# Fitting a minibinder to a DUF433 domain-containing protein

Let's begin with the surface our binder covers. The target, a DUF433 domain-containing protein, presents a long, mostly helical face, with leucines, isoleucines and alanines interspersed with polar and charged side chains. Across it lie the two helices of a 79-residue minibinder.

Here is the target: MKAEKLLERITLNPNVMTGKPVIKGTRLTVQFILGLLAHGASVEEILAEYKGLTREDIQACLLFATESLENHNITASLKFLK

And here is our starting design: SRREALKALLRELQRRSIIFEAVLMGIRESREMVKADGEIDEEEFEELDELYDDMTRALKRVRKKYSAMMKEIREMLAQ

Structure prediction before any mutation:
């Protein structure tokens, strides 16, 4: 499966954007890319605007976000408050 | 306080709900772009298509879970 290889495109370094996940070799955060999508930008528009990015970079952002949203920490928080 | 913690958790779930909708939209658009690409062979497309399906299914499970959690928190706050 290509998923593990895609995630290698995302870096978590405390010294880069305060540890926010970024596309490797850039200062563009996963959250920034998702924000563009949320405001109606298409993937094609993003790639045209940021010439250094590839389709695989966008795929990596989407996969990273998907796995982060499946994260169980928030479920445990609710269980503790019950 | 417990009430303030519940409110904070509700706000975080609401924020995540906006994000997962953006991710679902991005997955759909990325899939369409791959379909239109004449240089991707059938085997490569099938692997990516399966990945997109997996991500979509995962996010739909997350959406259902978050909706249930938000409903529960709102009920607890109404007490």
């Amino acid at each position: 499966m290509k998923a593990e290889k895609l995630l290698e495109r995302i870096t978590l370094n405390p010294n880069v954007m305060t540890g926010k996940p970024v596309i490797k070799g850039t200062r563009l955060t996963v959250q920034f890319i998702l924000g563009l999508l949320a405001h109606g930008a298409s993937v094609e528009e993003i790639l045209a605007e940021y010439k250094g990015l590839t389709r695989e970079d966008i795929q990596a952002c989407l996969l990273f976000a998907t796995e982060s949203l499946e994260n169980h920490n928030i479920t445990a928080s609710l269980k503790f408050l019950k | 306080s417990r009430r303030e913690a519940l409110k904070a958790l509700l706000r975080e779930l609401q924020r995540r709900s906006i994000i997962f909708e953006a991710v679902l939209m991005g997955i759909r658009e990325s899939r369409e772009m791959v379909k239109a690409d004449g240089e991707i062979d059938e085997e490569e497309f099938e692997e990516l298509d399966e990945l997109y399906d997996d991500m979509t299914r995962a996010l739909k499970r997350v959406r259902k879970k978050y909706s249930a959690m938000m409903k529960e928190i709102r009920e607890m706050l109404a007490q």

Every structure and binding outcome I describe comes from computation, with nothing measured. Each trial modifies the best design so far, which I call the working design, and is compared with it.

## Trial 1: M55→I

With M55→I in place, predicted binding falls sharply. The binder's M55, on helix 2, rests against target L63 and T66, whereas the variant cannot be placed reliably. Isoleucine is hydrophobic too, but it is shorter and branches near the backbone, so reach and flexibility may matter here. We keep methionine.

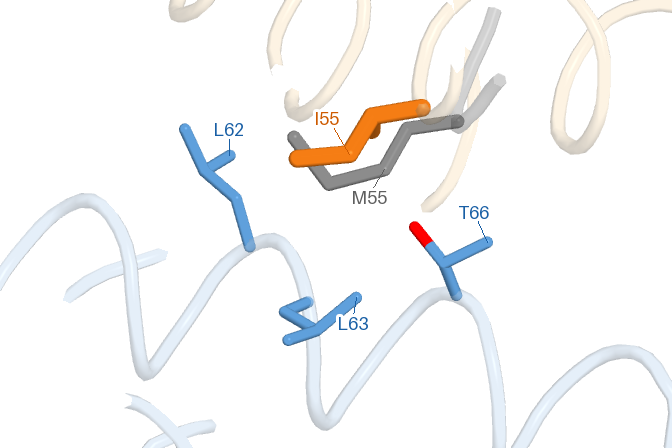
M55→I beside target L62, L63 and T66, with the old side chain gray, the new one orange and target residues blue. These views use one predicted model apiece and draw its polar contacts as dashes; the description keeps to bonds found in a majority of the models.

## Trial 2: G26→F and I40→D

The predicted affinity conferred by G26→F and I40→D trails that of the working design by far. Binder G26, on helix 1, grazes target L37, V43 and L62, while I40, in the binder's loop, grazes target R55. The variant has no dependable pose. I suspect the ring finds too little room, but we cannot separate the two substitutions, and both are dropped.

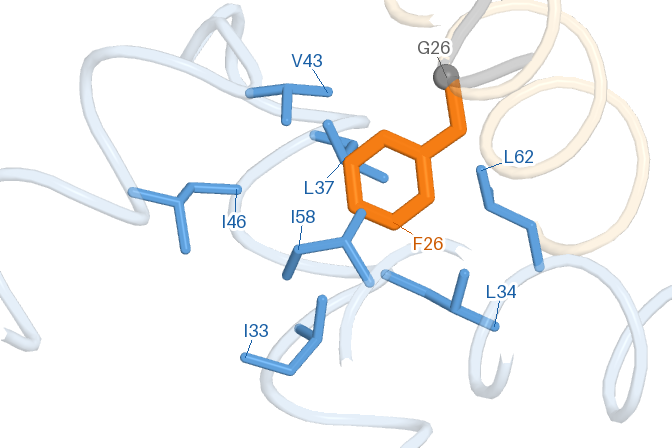
G26→F, with the variant laid onto the earlier pose, among target residues including L34, L37, V43 and L62.

## Trial 3: I40→Q

The binder bearing I40→Q is predicted to stick about as well as the working design. Either side chain only brushes target R55, which suggests that this loop position contributes little. Isoleucine stays.

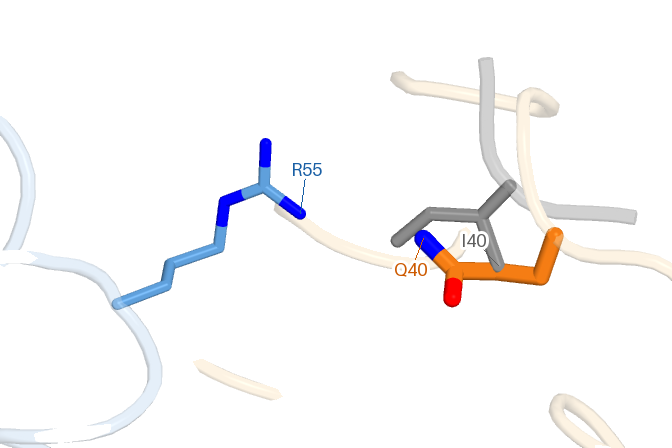
I40→Q near target R55.

## Trial 4: L59→S

With L59→S, computed binding comes out far weaker than for the working design. The binder's L59, on helix 2, lies against target T66 and L69; with serine, no convincing complex emerges. A small polar side chain probably leaves this largely nonpolar patch poorly covered, and we keep leucine.

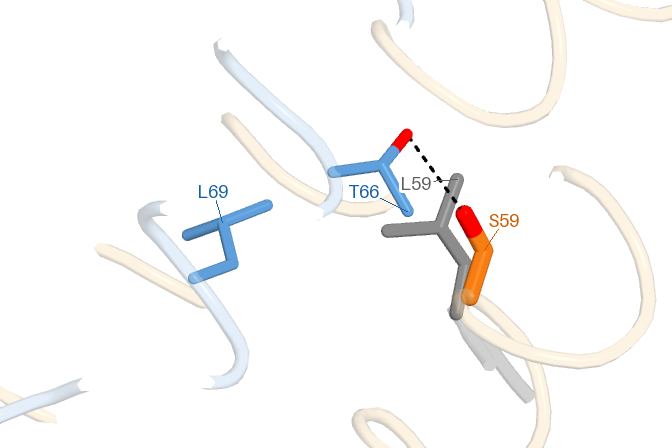
L59→S opposite target T66 and L69.

## Trial 5: K65→S

With K65→S in place, predicted binding stays roughly level. This helix 2 lysine skims target H72 and T75, and serine makes no lasting contact. Some packing shifts elsewhere, apparently at little net cost. The working design is unchanged.

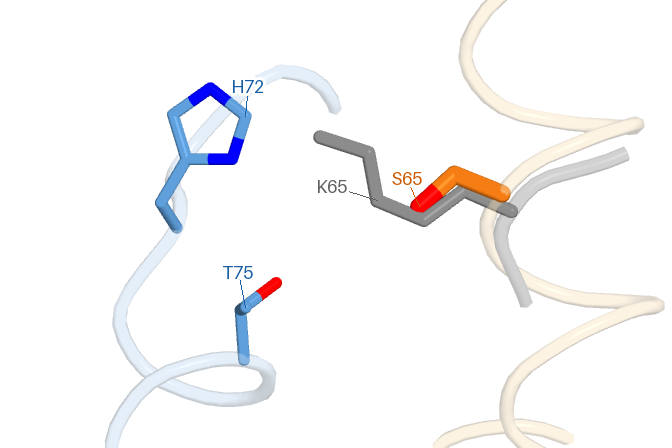
K65→S near target H72 and T75.

## Trial 6: E50→D

The modelled affinity conferred by E50→D about equals that of the working design. Neither acid holds a steady contact with the target from this helix 2 position, so shortening the side chain while preserving its charge plausibly changes little. We stay with glutamate.

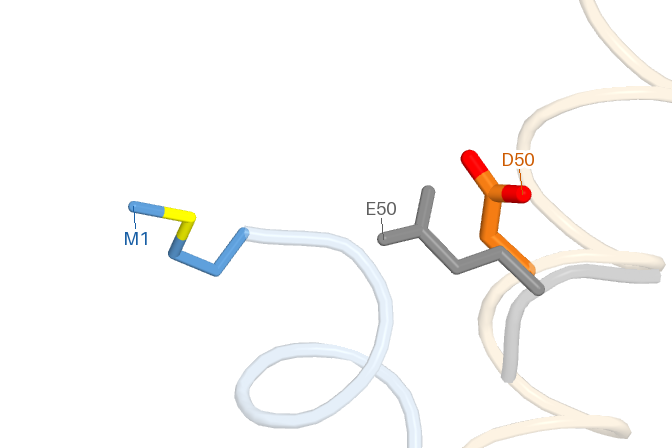
E50→D with target M1.

## Trial 7: A58→R

The binder bearing A58→R is expected to stick better than the working design. Alanine, on helix 2, simply touches target E70. Arginine keeps that contact and forms salt bridges with target E67 and E70, although binder R61 gives up its own bridge to the latter. A long, positive side chain seems to suit this acidic pair, and we carry R58 forward.

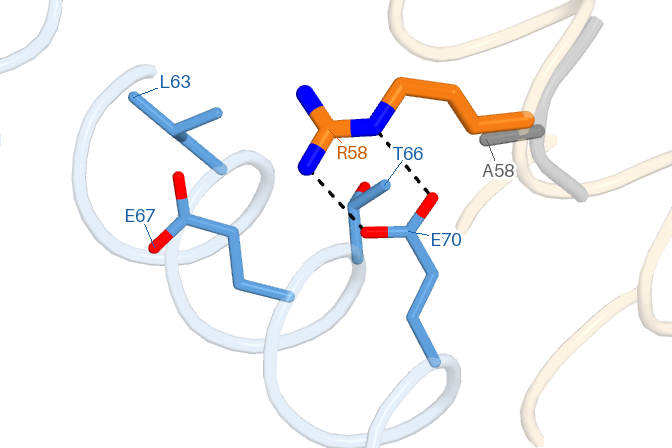
A58→R alongside target L63, T66, E67 and E70.

## Trial 8: R16→K

With R16→K, predicted binding comes out weaker than for the working design. The arginine, on helix 1, leans on target I74, whereas lysine meets target L69 instead. Both are positive, so the difference may lie in arginine's longer reach and broad, flat tip. We keep arginine.

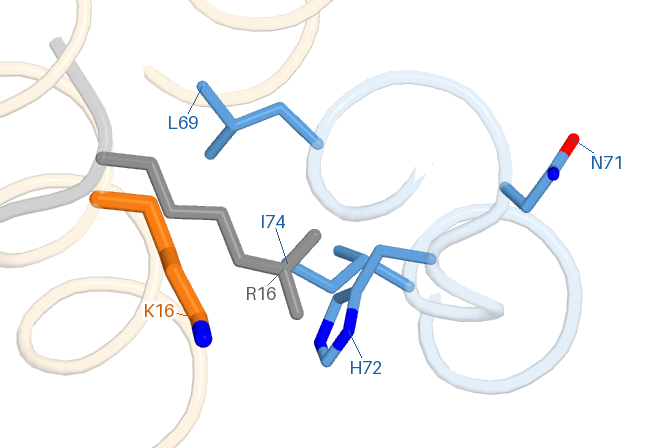
R16→K near target L69, N71, H72 and I74.

## Trial 9: M25→R

With M25→R in place, predicted binding rises greatly. Methionine at this helix 1 position has no stable partner on the target. Arginine hydrogen-bonds to the backbone of target L37 and A41 and settles against G40 between them. Nearby, binder V23 and E29 gain packing with target L62 and V43, respectively.

Why might this work? A target helix gives way to a loop here, and helix ends often expose carbonyl oxygens, to which arginine can donate hydrogen bonds. R25 joins the working design.

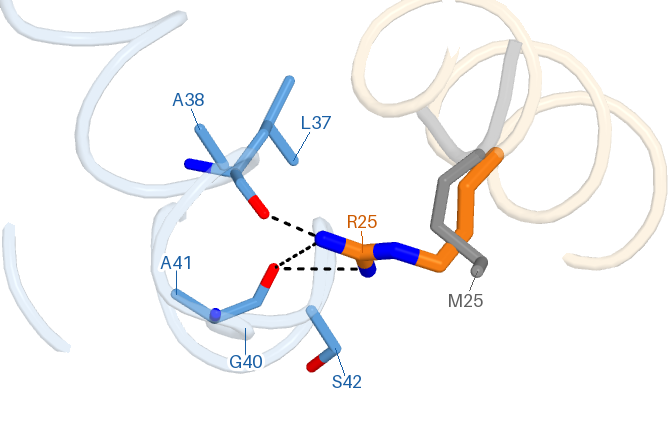
M25→R beside target L37, A38, G40, A41 and S42.

## Trial 10: Y52→F

The computed affinity conferred by Y52→F exceeds that of the working design. The tyrosine, on helix 2, both touches and hydrogen-bonds to target Q59; phenylalanine keeps only the packing. Elsewhere, binder D37 meets target R55, and binder E44 and L48 engage target K2, while binder R25 leaves target G40. Perhaps removing the hydroxyl lets the helices settle more comfortably. We take F52 forward.

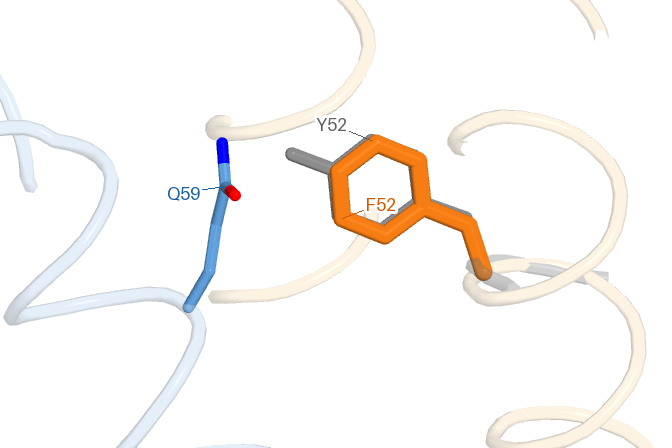
Y52→F next to target Q59.

## Trial 11: F20→I and R58→H

The binder bearing F20→I and R58→H is predicted to stick better than the working design. On helix 1, isoleucine contacts target L69 as phenylalanine does. On helix 2, histidine gives up the salt bridges to target E67 and E70, but lies against target T66 and E70 and hydrogen-bonds to the T66 backbone. Among other shifts, binder R16 gains hydrogen bonds to the backbone of target S68 and L69.

A closer fit may outweigh the lost charge pairing, though neither substitution can take the credit alone. Both enter the working design.

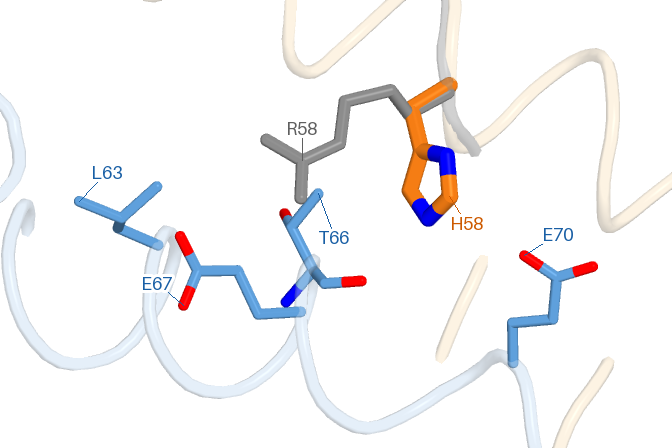
R58→H alongside target L63, T66, E67 and E70.

## Trial 12: E12→W

With E12→W, modelled binding comes out about equal to that of the working design. Glutamate, on helix 1, hardly reaches target I74, while tryptophan covers both N71 and I74 on the target. However, binder L9, L13 and R16 each lose a contact, so the added bulk may merely trade one interaction for another. Glutamate remains.

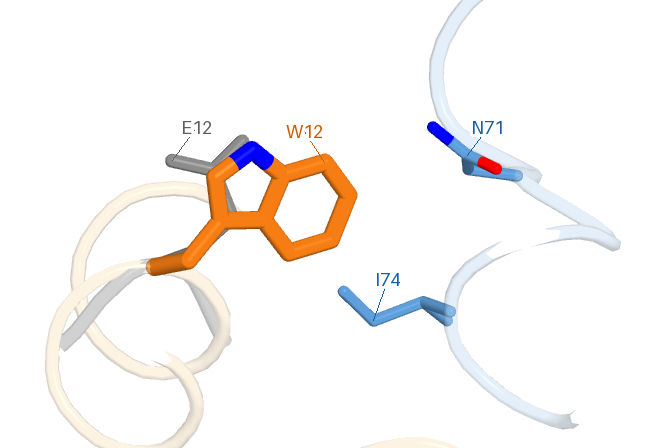
E12→W near target N71 and I74.

## Trial 13: G26→M and L48→M

With G26→M and L48→M in place, predicted binding falls steeply. Where glycine just grazes the target, binder M26 presses on target L37, A38 and L62. On helix 2, M48 mostly loses leucine's contact with target Q59. Meanwhile, binder A22 and V23 lose packing, and binder R25 loses its hydrogen bond to target A41.

Both variants with a large residue at binder position 26 fare badly, suggesting that bulk pushes helix 1 away, though each carries a second change. We keep neither substitution.

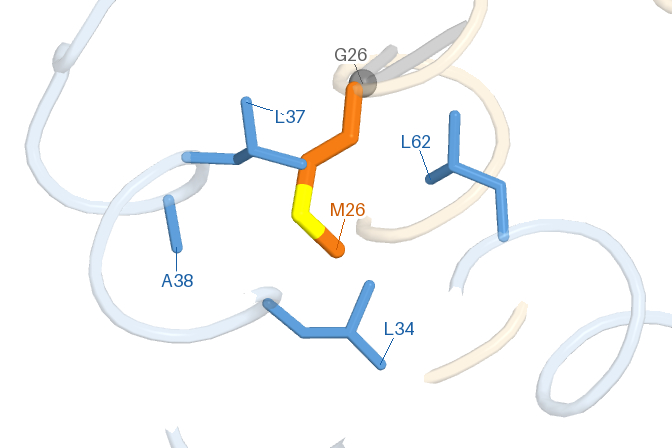
G26→M, with the old binder laid onto the new pose, beside target L34, L37, A38 and L62.

## Trial 14: F52→N

The predicted affinity conferred by F52→N roughly equals that of the working design. Asparagine replaces the ring's packing against target Q59 with a hydrogen bond. Binder S30 gains hydrogen bonds to target R55 and Q59, while binder D37 and L51 lose contacts. A ring thus appears dispensable, and tyrosine's drawback may be its greater length. Phenylalanine stays.

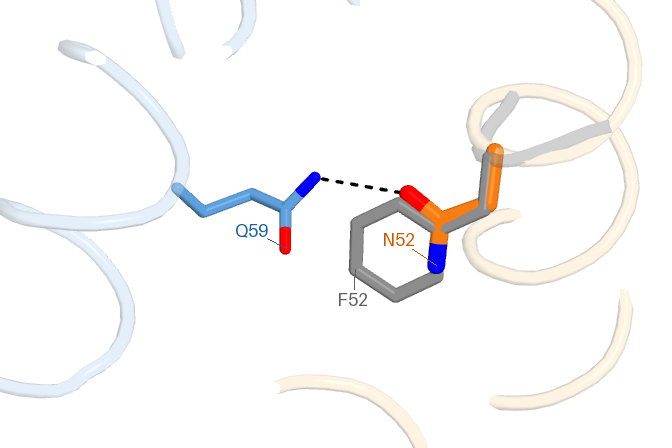
F52→N next to target Q59.

## Trial 15: V23→F and M69→L

The binder bearing V23→F and M69→L is expected to stick far worse than the working design. Binder V23, on helix 1, meets target L62, and binder M69, on helix 2, meets target I74 and L78. The variant yields no trustworthy pose. Crowding by the ring is plausible, as is a poorer fit for leucine, but the contacts cannot decide. Both are dropped.

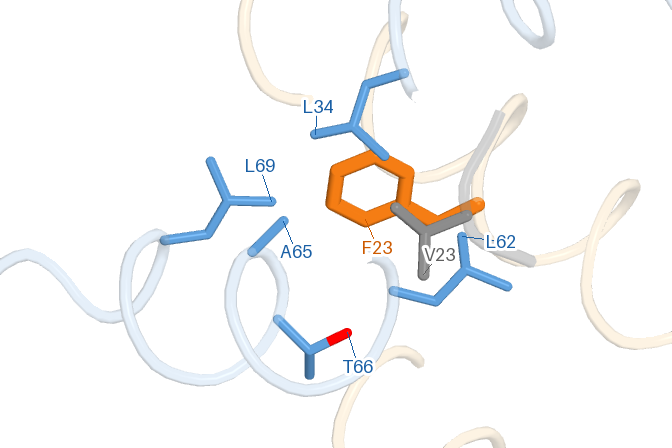
V23→F among target L34, L62, A65, T66 and L69.

## Trial 16: M55→H

With M55→H, computed binding comes out weaker than for the working design. Methionine now spans target L62, L63 and T66; histidine retains only the latter two, with mixed changes elsewhere. Taken with the isoleucine result, this suggests a preference for a long, flexible, nonpolar chain. We keep methionine.

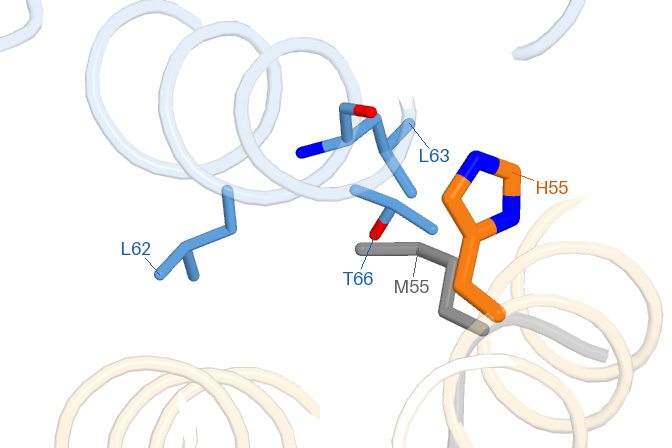
M55→H beside target L62, L63 and T66.

## The design with F20→I, M25→R, Y52→F and A58→H

The best design overall is the one from trial 11. Its interface is modelled with confidence, and its predicted binding is far stronger than the starting design's.

Here is its sequence: SRREALKALLRELQRRSIIIEAVLRGIRESREMVKADGEIDEEEFEELDELFDDMTRHLKRVRKKYSAMMKEIREMLAQ

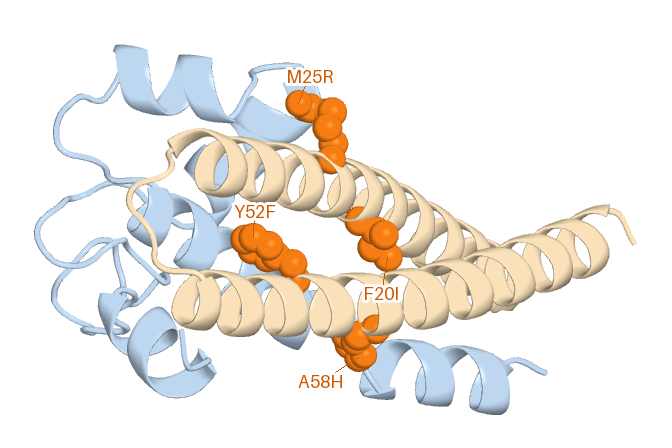
The whole final complex, with the target pale blue, the binder pale orange and the side chains that differ from the start as orange spheres.

So what does this target want? The predictions favor a nonpolar strip, with binder V23, M55 and L59 over target L62, L63 and T66, and binder I20 against target L69. Binder L9, M69 and I73 extend that strip toward target I74 and L78, though none is tested alone.

Around it, they favor side chains that hydrogen-bond to the target's backbone: arginine at binder position 25 above all, and arginine over lysine at 16. Binder position 58 does well with arginine or, together with I20, better still with histidine. At binder position 52, phenylalanine and asparagine both serve.

On the binder, the predictions argue against tyrosine at 52, isoleucine or histidine at 55, and serine at 59. More tentatively, since the evidence comes from paired substitutions, they favor keeping 23 small and 26 a glycine, where helix 1 appears to need room to lie close to the target.